Mutating a minibinder against an SMI1/KNR4 family protein

The binder covered a mixed surface on its target, an SMI1/KNR4 family protein from Xanthomonadaceae: a tryptophan-bearing loop near the N-terminus, and neighbouring loops and strands where hydrophobic side chains lay among glutamates. All structures and binding changes described here were computed predictions, not experimental observations.

Target sequence: MNTWQPITVEELNALIAEQLVDCSADQQEFFERFKVAPYLVPIARLGNTETVFIVAEAGDLVLYYEDVEEGFNISGLSPDGAIATPHCEQWELRHALIHLAVA

Starting minibinder, 92 residues: GMSEKELLKEARKILKKIGKDKEGIIVGALIFLRERLVEKGIPKAKVRQITKRRAKYVRKQAKKIAKTKDEEEKLKLFLEVLKEMQKEVDKQ

Here is the predicted structure of the unmutated complex.
């Protein structure tokens, strides 16, 4: 039976490259400074545990891609490495970088 | 597609699992939409496109639902969201 397959790292990297075009030079420099190779962390969804990719880390905050509504989001990590405060923002990368920079 | 009785049952089930905050409502509605599209055989790329497009409506309604204090009114509003998601599925 068909099941949902989450965004792949290849799809996510292509999305980031596409959206970086829309970022200012300062935003691109900020992302370059804080980006990480995408890695999976747990996130709670509807009483289950799923995973999302972290793509940048700044201080205590991580930038992750929420593939349910297809947008970038920001959270801290819990002590066990999971998304601590799941958000459902539909931010494009440029908007998420503004929010990450002022946090 | 799903009947109104089936949608009501699903709405009660989802609201029970996710609590009543904005984020839970958004995730619940969009996962409902995603699952119905996948069941219908819609390709992954198109499912992602559709859910991204409909997320604006869902986010707007979730803000309204989260601010609503009456539990029966919350259910009624969330049912309307699931009806809209089912209409989107039926168009595909």
């Amino acid at each position: 039976m068909n099941t949902w397959q989450p965004i792949t790292v290849e799809e996510l990297n292509a999305l980031i490259a596409e959206q970086l075009v829309d970022c200012s030079a300062d935003q691109q420099e900020f992302f370059e400074r804080f980006k990480v190779a995408p890695y999976l962390v747990p996130i709670a969804r509807l009483g289950n545990t799923e995973t999302v990719f972290i793509v940048a880390e700044a201080g205590d905050l991580v930038l992750y891609y929420e593939d349910v509504e297809e947008g970038f989001n920001i959270s801290g990590l819990s002590p066990d490495g999971a998304i601590a405060t799941p958000h459902c923002e539909q931010w494009e990368l440029r908007h998420a970088l503004i929010h990450l920079a002022v946090a | 597609g799903m009947s109104e009785k089936e949608l009501l049952k699903e709405a009660r089930k989802i609201l029970k699992k996710i609590g009543k905050d904005k984020e839970g409502i958004i995730v619940g509605a969009l996962i409902f939409l995603r699952e119905r599209l996948v069941e219908k055989g819609i390709p992954k790329a198109k499912v992602r496109q559709i859910t991204k497009r409909r997320a604006k409506y869902v986010r707007k309604q979730a803000k309204k639902i989260a601010k609503t204090k009456d539990e029966e009114e919350k259910l009624k509003l969330f049912l309307e969201v699931l009806k809209e998601m089912q209409k989107e599925v039926d168009k595909q």

The binder engaged mainly through helix 2, with largely hydrophobic contacts, and helix 3, whose basic side chains met the target's acidic ones. Each round mutated the template, meaning the best design so far.

Round 1. V38H with R59T was inferior by the score. Binder Val38 had rested against the target's N-terminal loop, while Arg59 had formed salt bridges to target Glu69 and Glu89. Threonine cannot supply that charge, but the variant could not be placed reliably, leaving the cause open.

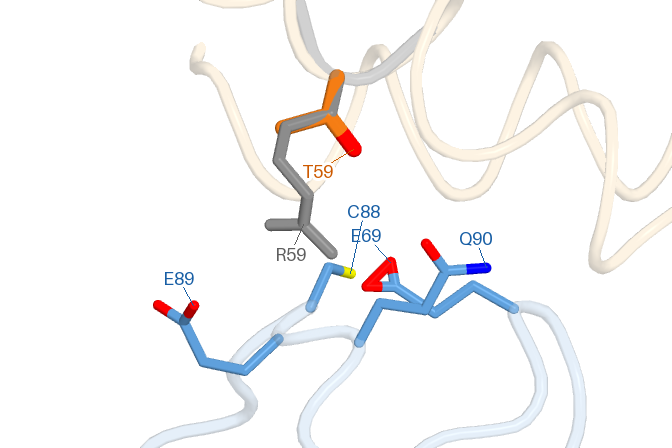
R59T overlaid on the template's pose near target Glu69, Cys88 and Glu89, with the old side chain gray, the new one orange and target residues blue. Each close-up shows one of several predicted models, with close polar atoms joined by dashes; the text goes by what most predictions agree on, which may be fewer bonds.

Round 2. G28L and A55S were expected to enhance affinity, and both entered the template. On helix 2, Leu28 leaned against target Leu46, which glycine had only grazed, although binder Ile18 and Ile31 lost their contact with it. On helix 3, Ser55 stayed against target Glu69, and nearby Thr51 reached target Glu70. Neither mutation's contribution was isolated.

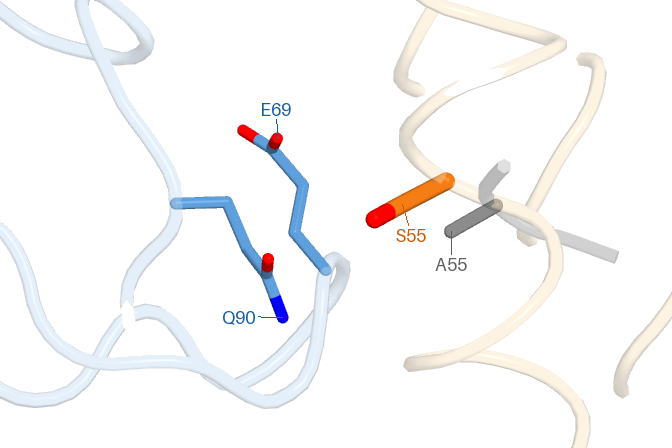
A55S beside target Glu69 and Gln90.

Round 3. With L28M, K44E and K52E, the design was predicted to bind far more weakly, and its placement became uncertain. The two helix 3 lysines had formed salt bridges with target Glu11 and Glu92, respectively, so reversing their charges probably turned attraction into repulsion.

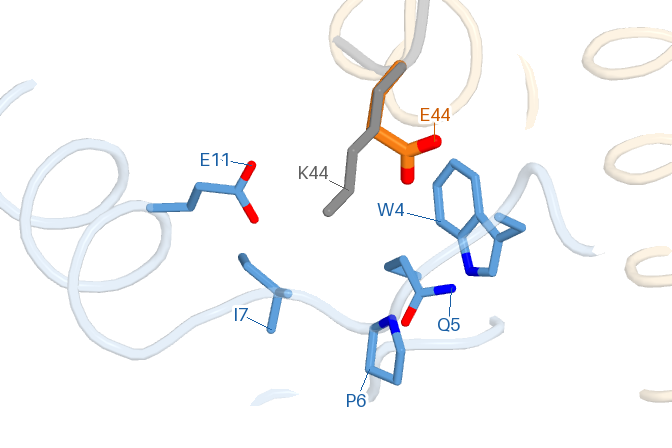
K44E on the template's pose, near target Trp4 and Glu11.

Round 4. L28I plus T51F was predicted to be very harmful. No dependable arrangement emerged. A phenyl ring may have been too bulky where binder Thr51 met target Glu70, or isoleucine's branching may have fitted poorly against target Leu46.

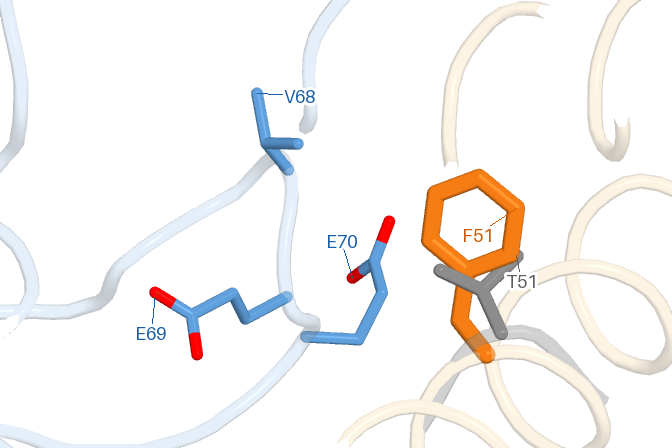
T51F on the template's pose, near target Val68, Glu69 and Glu70.

Round 5. I18L, E23Q and S55T together were far inferior by the score. The original residues had lain by target Leu46, His87 and Glu69, respectively. Those contacts did not explain why such conservative mutations left the binder without a clear position.

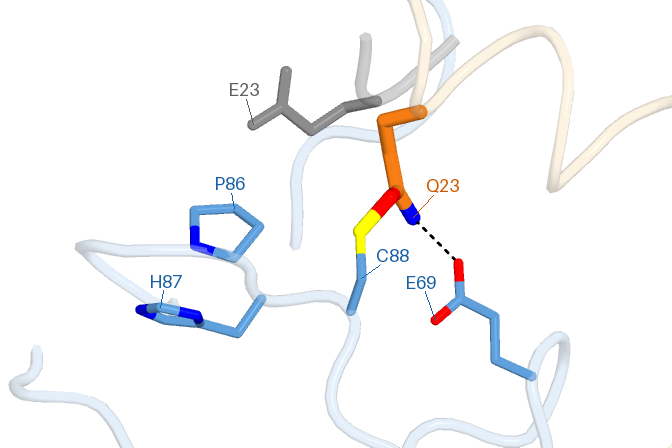
E23Q near target Pro86, His87 and Cys88.

Round 6. G24M and R34I were expected to reduce affinity sharply, and gave no trustworthy complex. Both sat on helix 2. Methionine may have crowded the spot where glycine skimmed target Leu46, while isoleucine may have lacked the reach that let arginine lie against target Trp4.

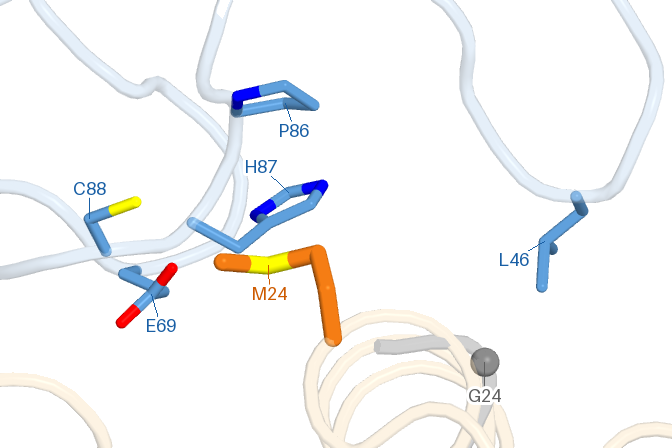
G24M on the template's pose, near target Leu46 and Pro86.

Round 7. The modelled interface deteriorated severely with E23D, L28E and K44E. No reliable placement remained, but the mutations would have put negative charge beside both the target's hydrophobic Leu46 and its acidic Glu11, probably an unfavourable match in each case.

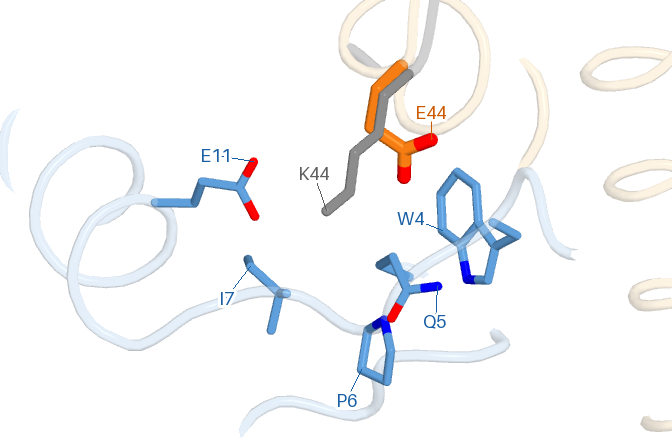
K44E on the template's pose, beside target Gln5, Pro6 and Glu11.

Round 8. V38K, K44L and V89L were predicted to be strongly harmful, leaving the binding geometry unresolved. Leucine could reproduce neither binder Lys44's salt bridge nor its hydrogen bonds to the backbone of target Gln5 and Pro6. Lysine at binder position 38 may also have disturbed packing at target Trp4. Val89, on helix 4, had made no lasting contact.

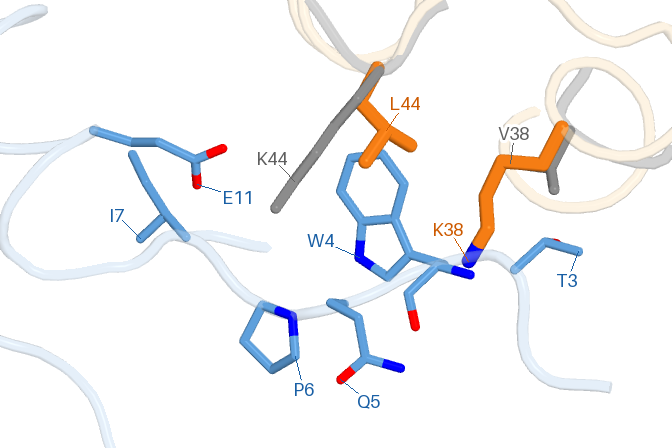
K44L and V38K on the template's pose, around target Thr3, Trp4 and Glu11.

Round 9. With E23Y, V38H and T51V, the design was predicted to bind far more tightly and became the template. Binder Glu23 had met only target His87; tyrosine spread across target Pro86, His87 and Cys88 and hydrogen-bonded to target Arg45 and Glu66. Its broad ring and its hydroxyl, which can both donate and accept hydrogen bonds, plausibly suited this site. Binder His38 added hydrogen bonds to the backbone of target Asn2 and Trp4, whereas Val51 made only glancing contact. The credit could not be divided, and V38H had also appeared in the losing pair of round 1.

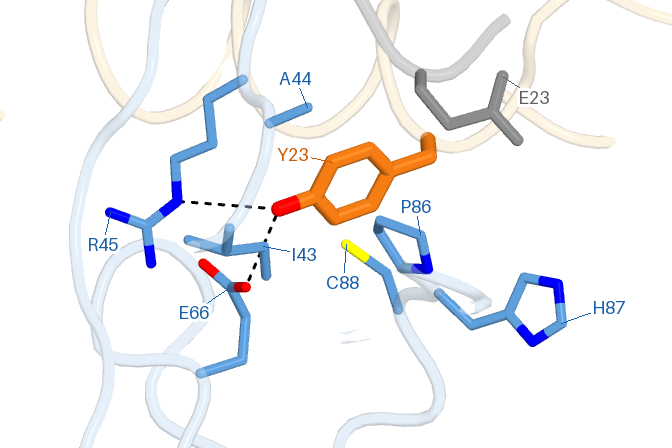
E23Y among target Arg45, Glu66, Pro86, His87 and Cys88.

Round 10. L28G, Q49K and R59T were markedly inferior by the score. Binder Gly28 gave up target Leu46, and Thr59 lost arginine's salt bridge to target Glu89 and hydrogen bond to the target's Cys88 backbone. Position 49, on helix 3, made no sustained contact either way. Packing also loosened at target Ile7, Glu11 and Val68, suggesting a wider disturbance.

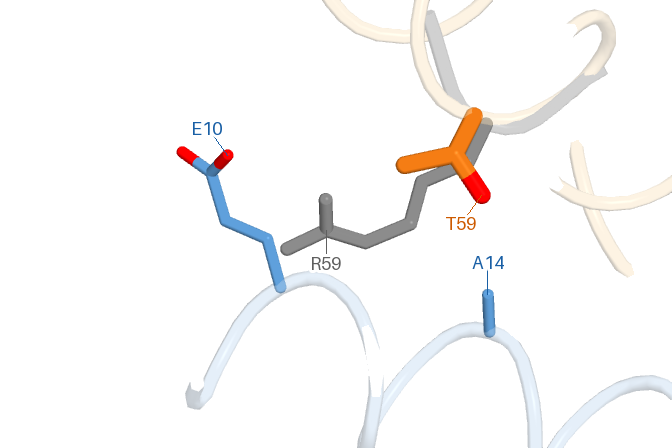
R59T, with the old binder laid onto the new pose and target Glu10 and Ala14 drawn.

Round 11. Y23L with K56T was expected to reduce affinity greatly, and the binder's position became doubtful. Binder Lys56 had only brushed target Gln90, so losing the tyrosine's ring and hydrogen bonds was the likelier cause.

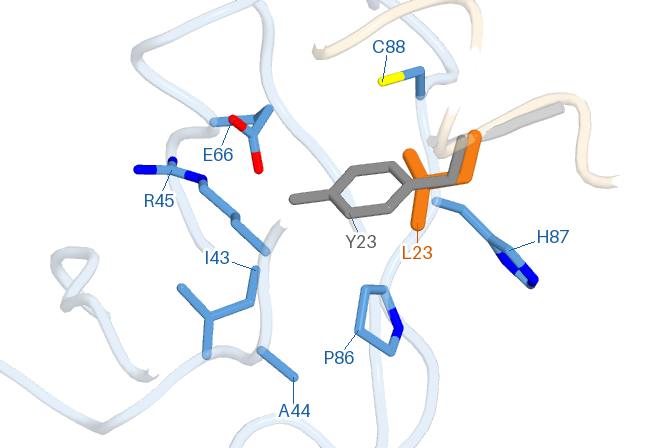
Y23L on the template's pose, near target Arg45, Glu66 and His87.

Round 12. L28G, Q49K and Q92N were superior by the score and were carried forward. Binder Ile18 and Ile31 regained target Leu46 as binder positions 27 and 28 withdrew from it. Neither Lys49 nor the binder's terminal Asn92 engaged the target steadily, so contacts explained little of the gain. Round 10 had shared two of these mutations, which suggested that Thr59 was the liability there, although Asn92 may have helped here.

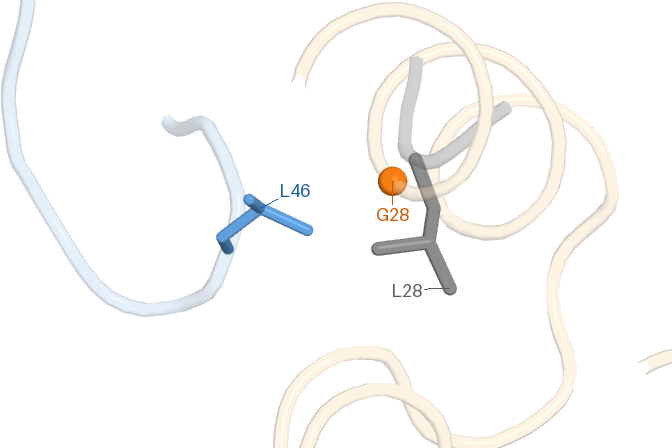
L28G beside target Leu46.

Round 13. The modelled interface improved with E35D and R59A, and the template took both. Binder position 35 remained at the fringe of target Trp4. Arg59 by now only grazed the target, so alanine probably sacrificed little. Binder Val27 recovered target Leu46 and Lys52 gained a hydrogen bond to the backbone of target Glu70, while hydrogen bonds to target Gln90 disappeared. The benefit may therefore have been indirect.

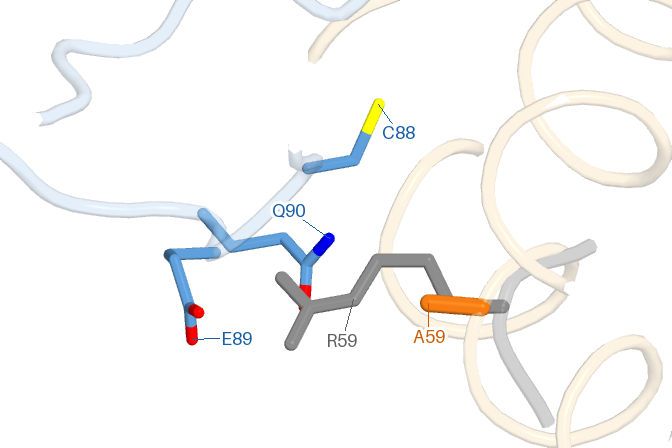
R59A near target Cys88, Glu89 and Gln90.

Round 14. I18E, Y23E and H38V were predicted to be very harmful. Binder Glu23 still met target His87 and Cys88 but lost the hydrogen bonds to target Arg45 and Glu66. Likewise, binder Val38 retained packing without histidine's bonds to the target backbone. On helix 1, Glu18 set a charge against target Leu46. Each could have contributed.

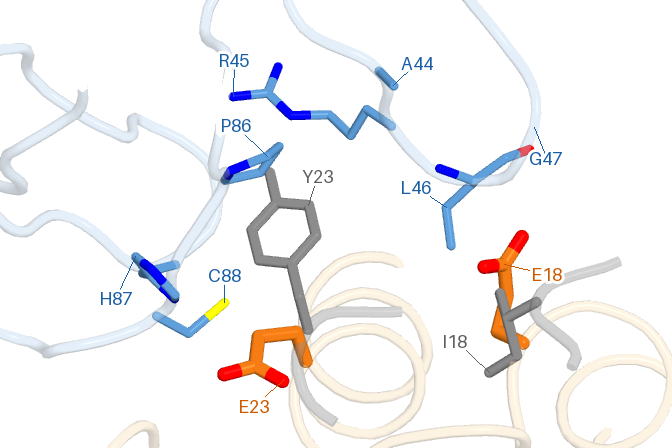
Y23E and I18E near target Arg45, Leu46, His87 and Cys88.

Round 15. The Y23P and R48K variant was predicted to bind much more weakly and could not be positioned with confidence. Proline removed the tyrosine's ring and hydroxyl and may have strained helix 2. Lysine kept the charge of binder Arg48, but perhaps not its fit against target Trp4, Ile7 and Glu70.

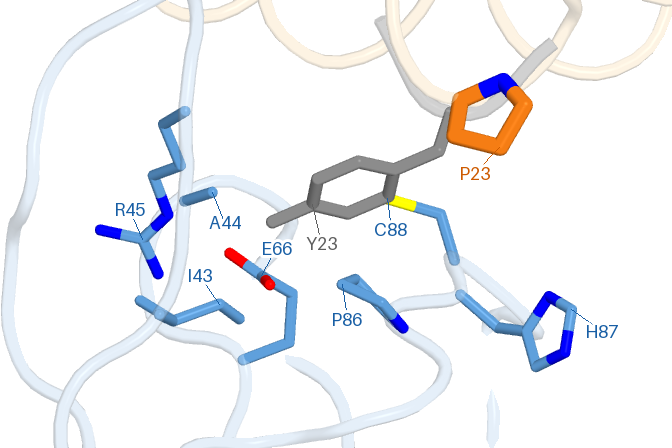
Y23P on the template's pose, near target Arg45, Glu66 and Pro86.

Round 16. Y23P, V27S and V51I were far inferior by the score. Binder Pro23 reached only target His87 and Cys88. Ser27 traded hydrophobic contact with target Leu46 and Val68 for a hydrogen bond to target Glu69, and binder Ile51 stayed peripheral. Binder Leu30 and Ile31 also left target Val68, so the new bond apparently could not offset the lost packing.

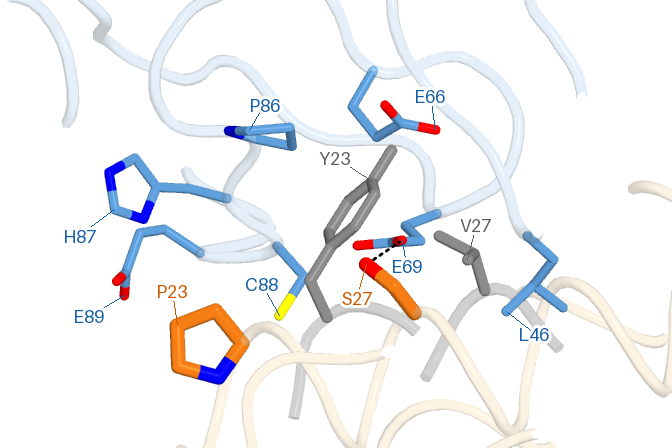
Y23P and V27S among target Leu46, Glu69, His87 and Cys88.

Round 17. With L30H and K44S, the modelled interface deteriorated greatly. Binder His30 added hydrogen bonds to target Glu69 and the Val68 backbone, but the short, neutral Ser44 lost the salt bridge to target Glu11. Binder Tyr23 also let go of target Arg45. These losses probably outweighed the additions.

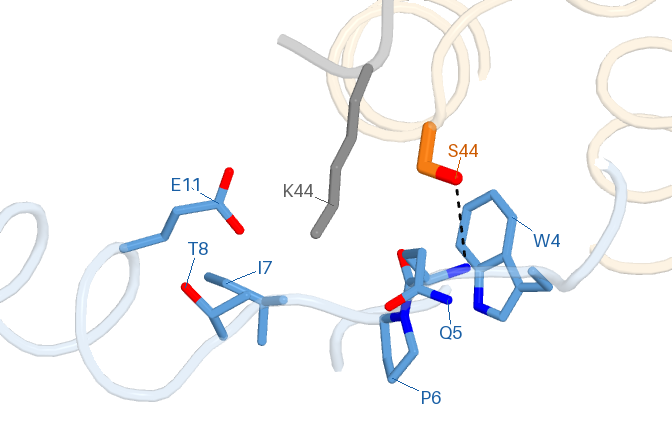
K44S near target Trp4, Gln5, Pro6 and Glu11.

Round 18. V27R, L30H and K44R were expected to reduce affinity steeply. The binder shifted, with Arg27 abandoning target Leu46 and Val68 for target Pro86 and Cys88. Binder Arg44 preserved the salt bridge to target Glu11 but not lysine's bonds to the target backbone, and Tyr23 lost its hydrogen bonds. Keeping the charge at position 44 was not enough in this combination.

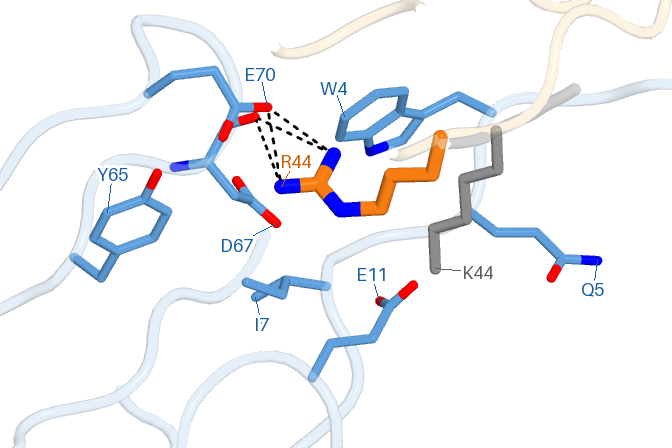
K44R near target Trp4, Ile7 and Glu11.

The best design was the template from round 13, predicted to bind far more tightly than the start, with a confidently modelled interface. It carried E23Y, E35D, V38H, Q49K, T51V, A55S, R59A and Q92N, position 28 having returned to glycine.

Final sequence: GMSEKELLKEARKILKKIGKDKYGIIVGALIFLRDRLHEKGIPKAKVRKIVKRRSKYVAKQAKKIAKTKDEEEKLKLFLEVLKEMQKEVDKN

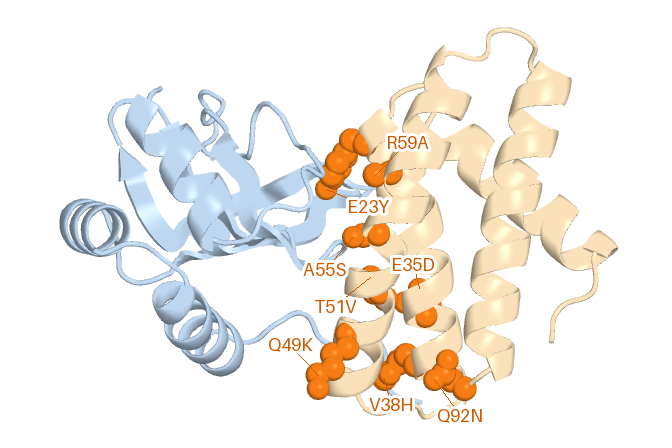
The final complex, with the target pale blue, the binder pale orange and side chains that differ from the start as orange spheres.

The predictions favoured a tyrosine at binder position 23, linking target Arg45 and Glu66, and a histidine at 38, hydrogen-bonding to the target's N-terminal backbone. Between them, they favoured aliphatic side chains at 27, 30 and 31, joined by Ile18, to cover target Leu46 and Val68. Binder Arg34 and Val47 helped enclose target Trp4. On helix 3, the preferred designs kept Lys44, Arg48 and Lys52 opposite target Glu11, Glu70 and Glu92, whereas Arg59 was ultimately dispensable.

Because mutations always came in groups, these preferences remained inferences. The predictions argued against replacing binder Tyr23 or Lys44, putting acidic residues opposite the target's glutamates, adding polar side chains to the hydrophobic patch, and introducing bulk at binder positions 24 or 51.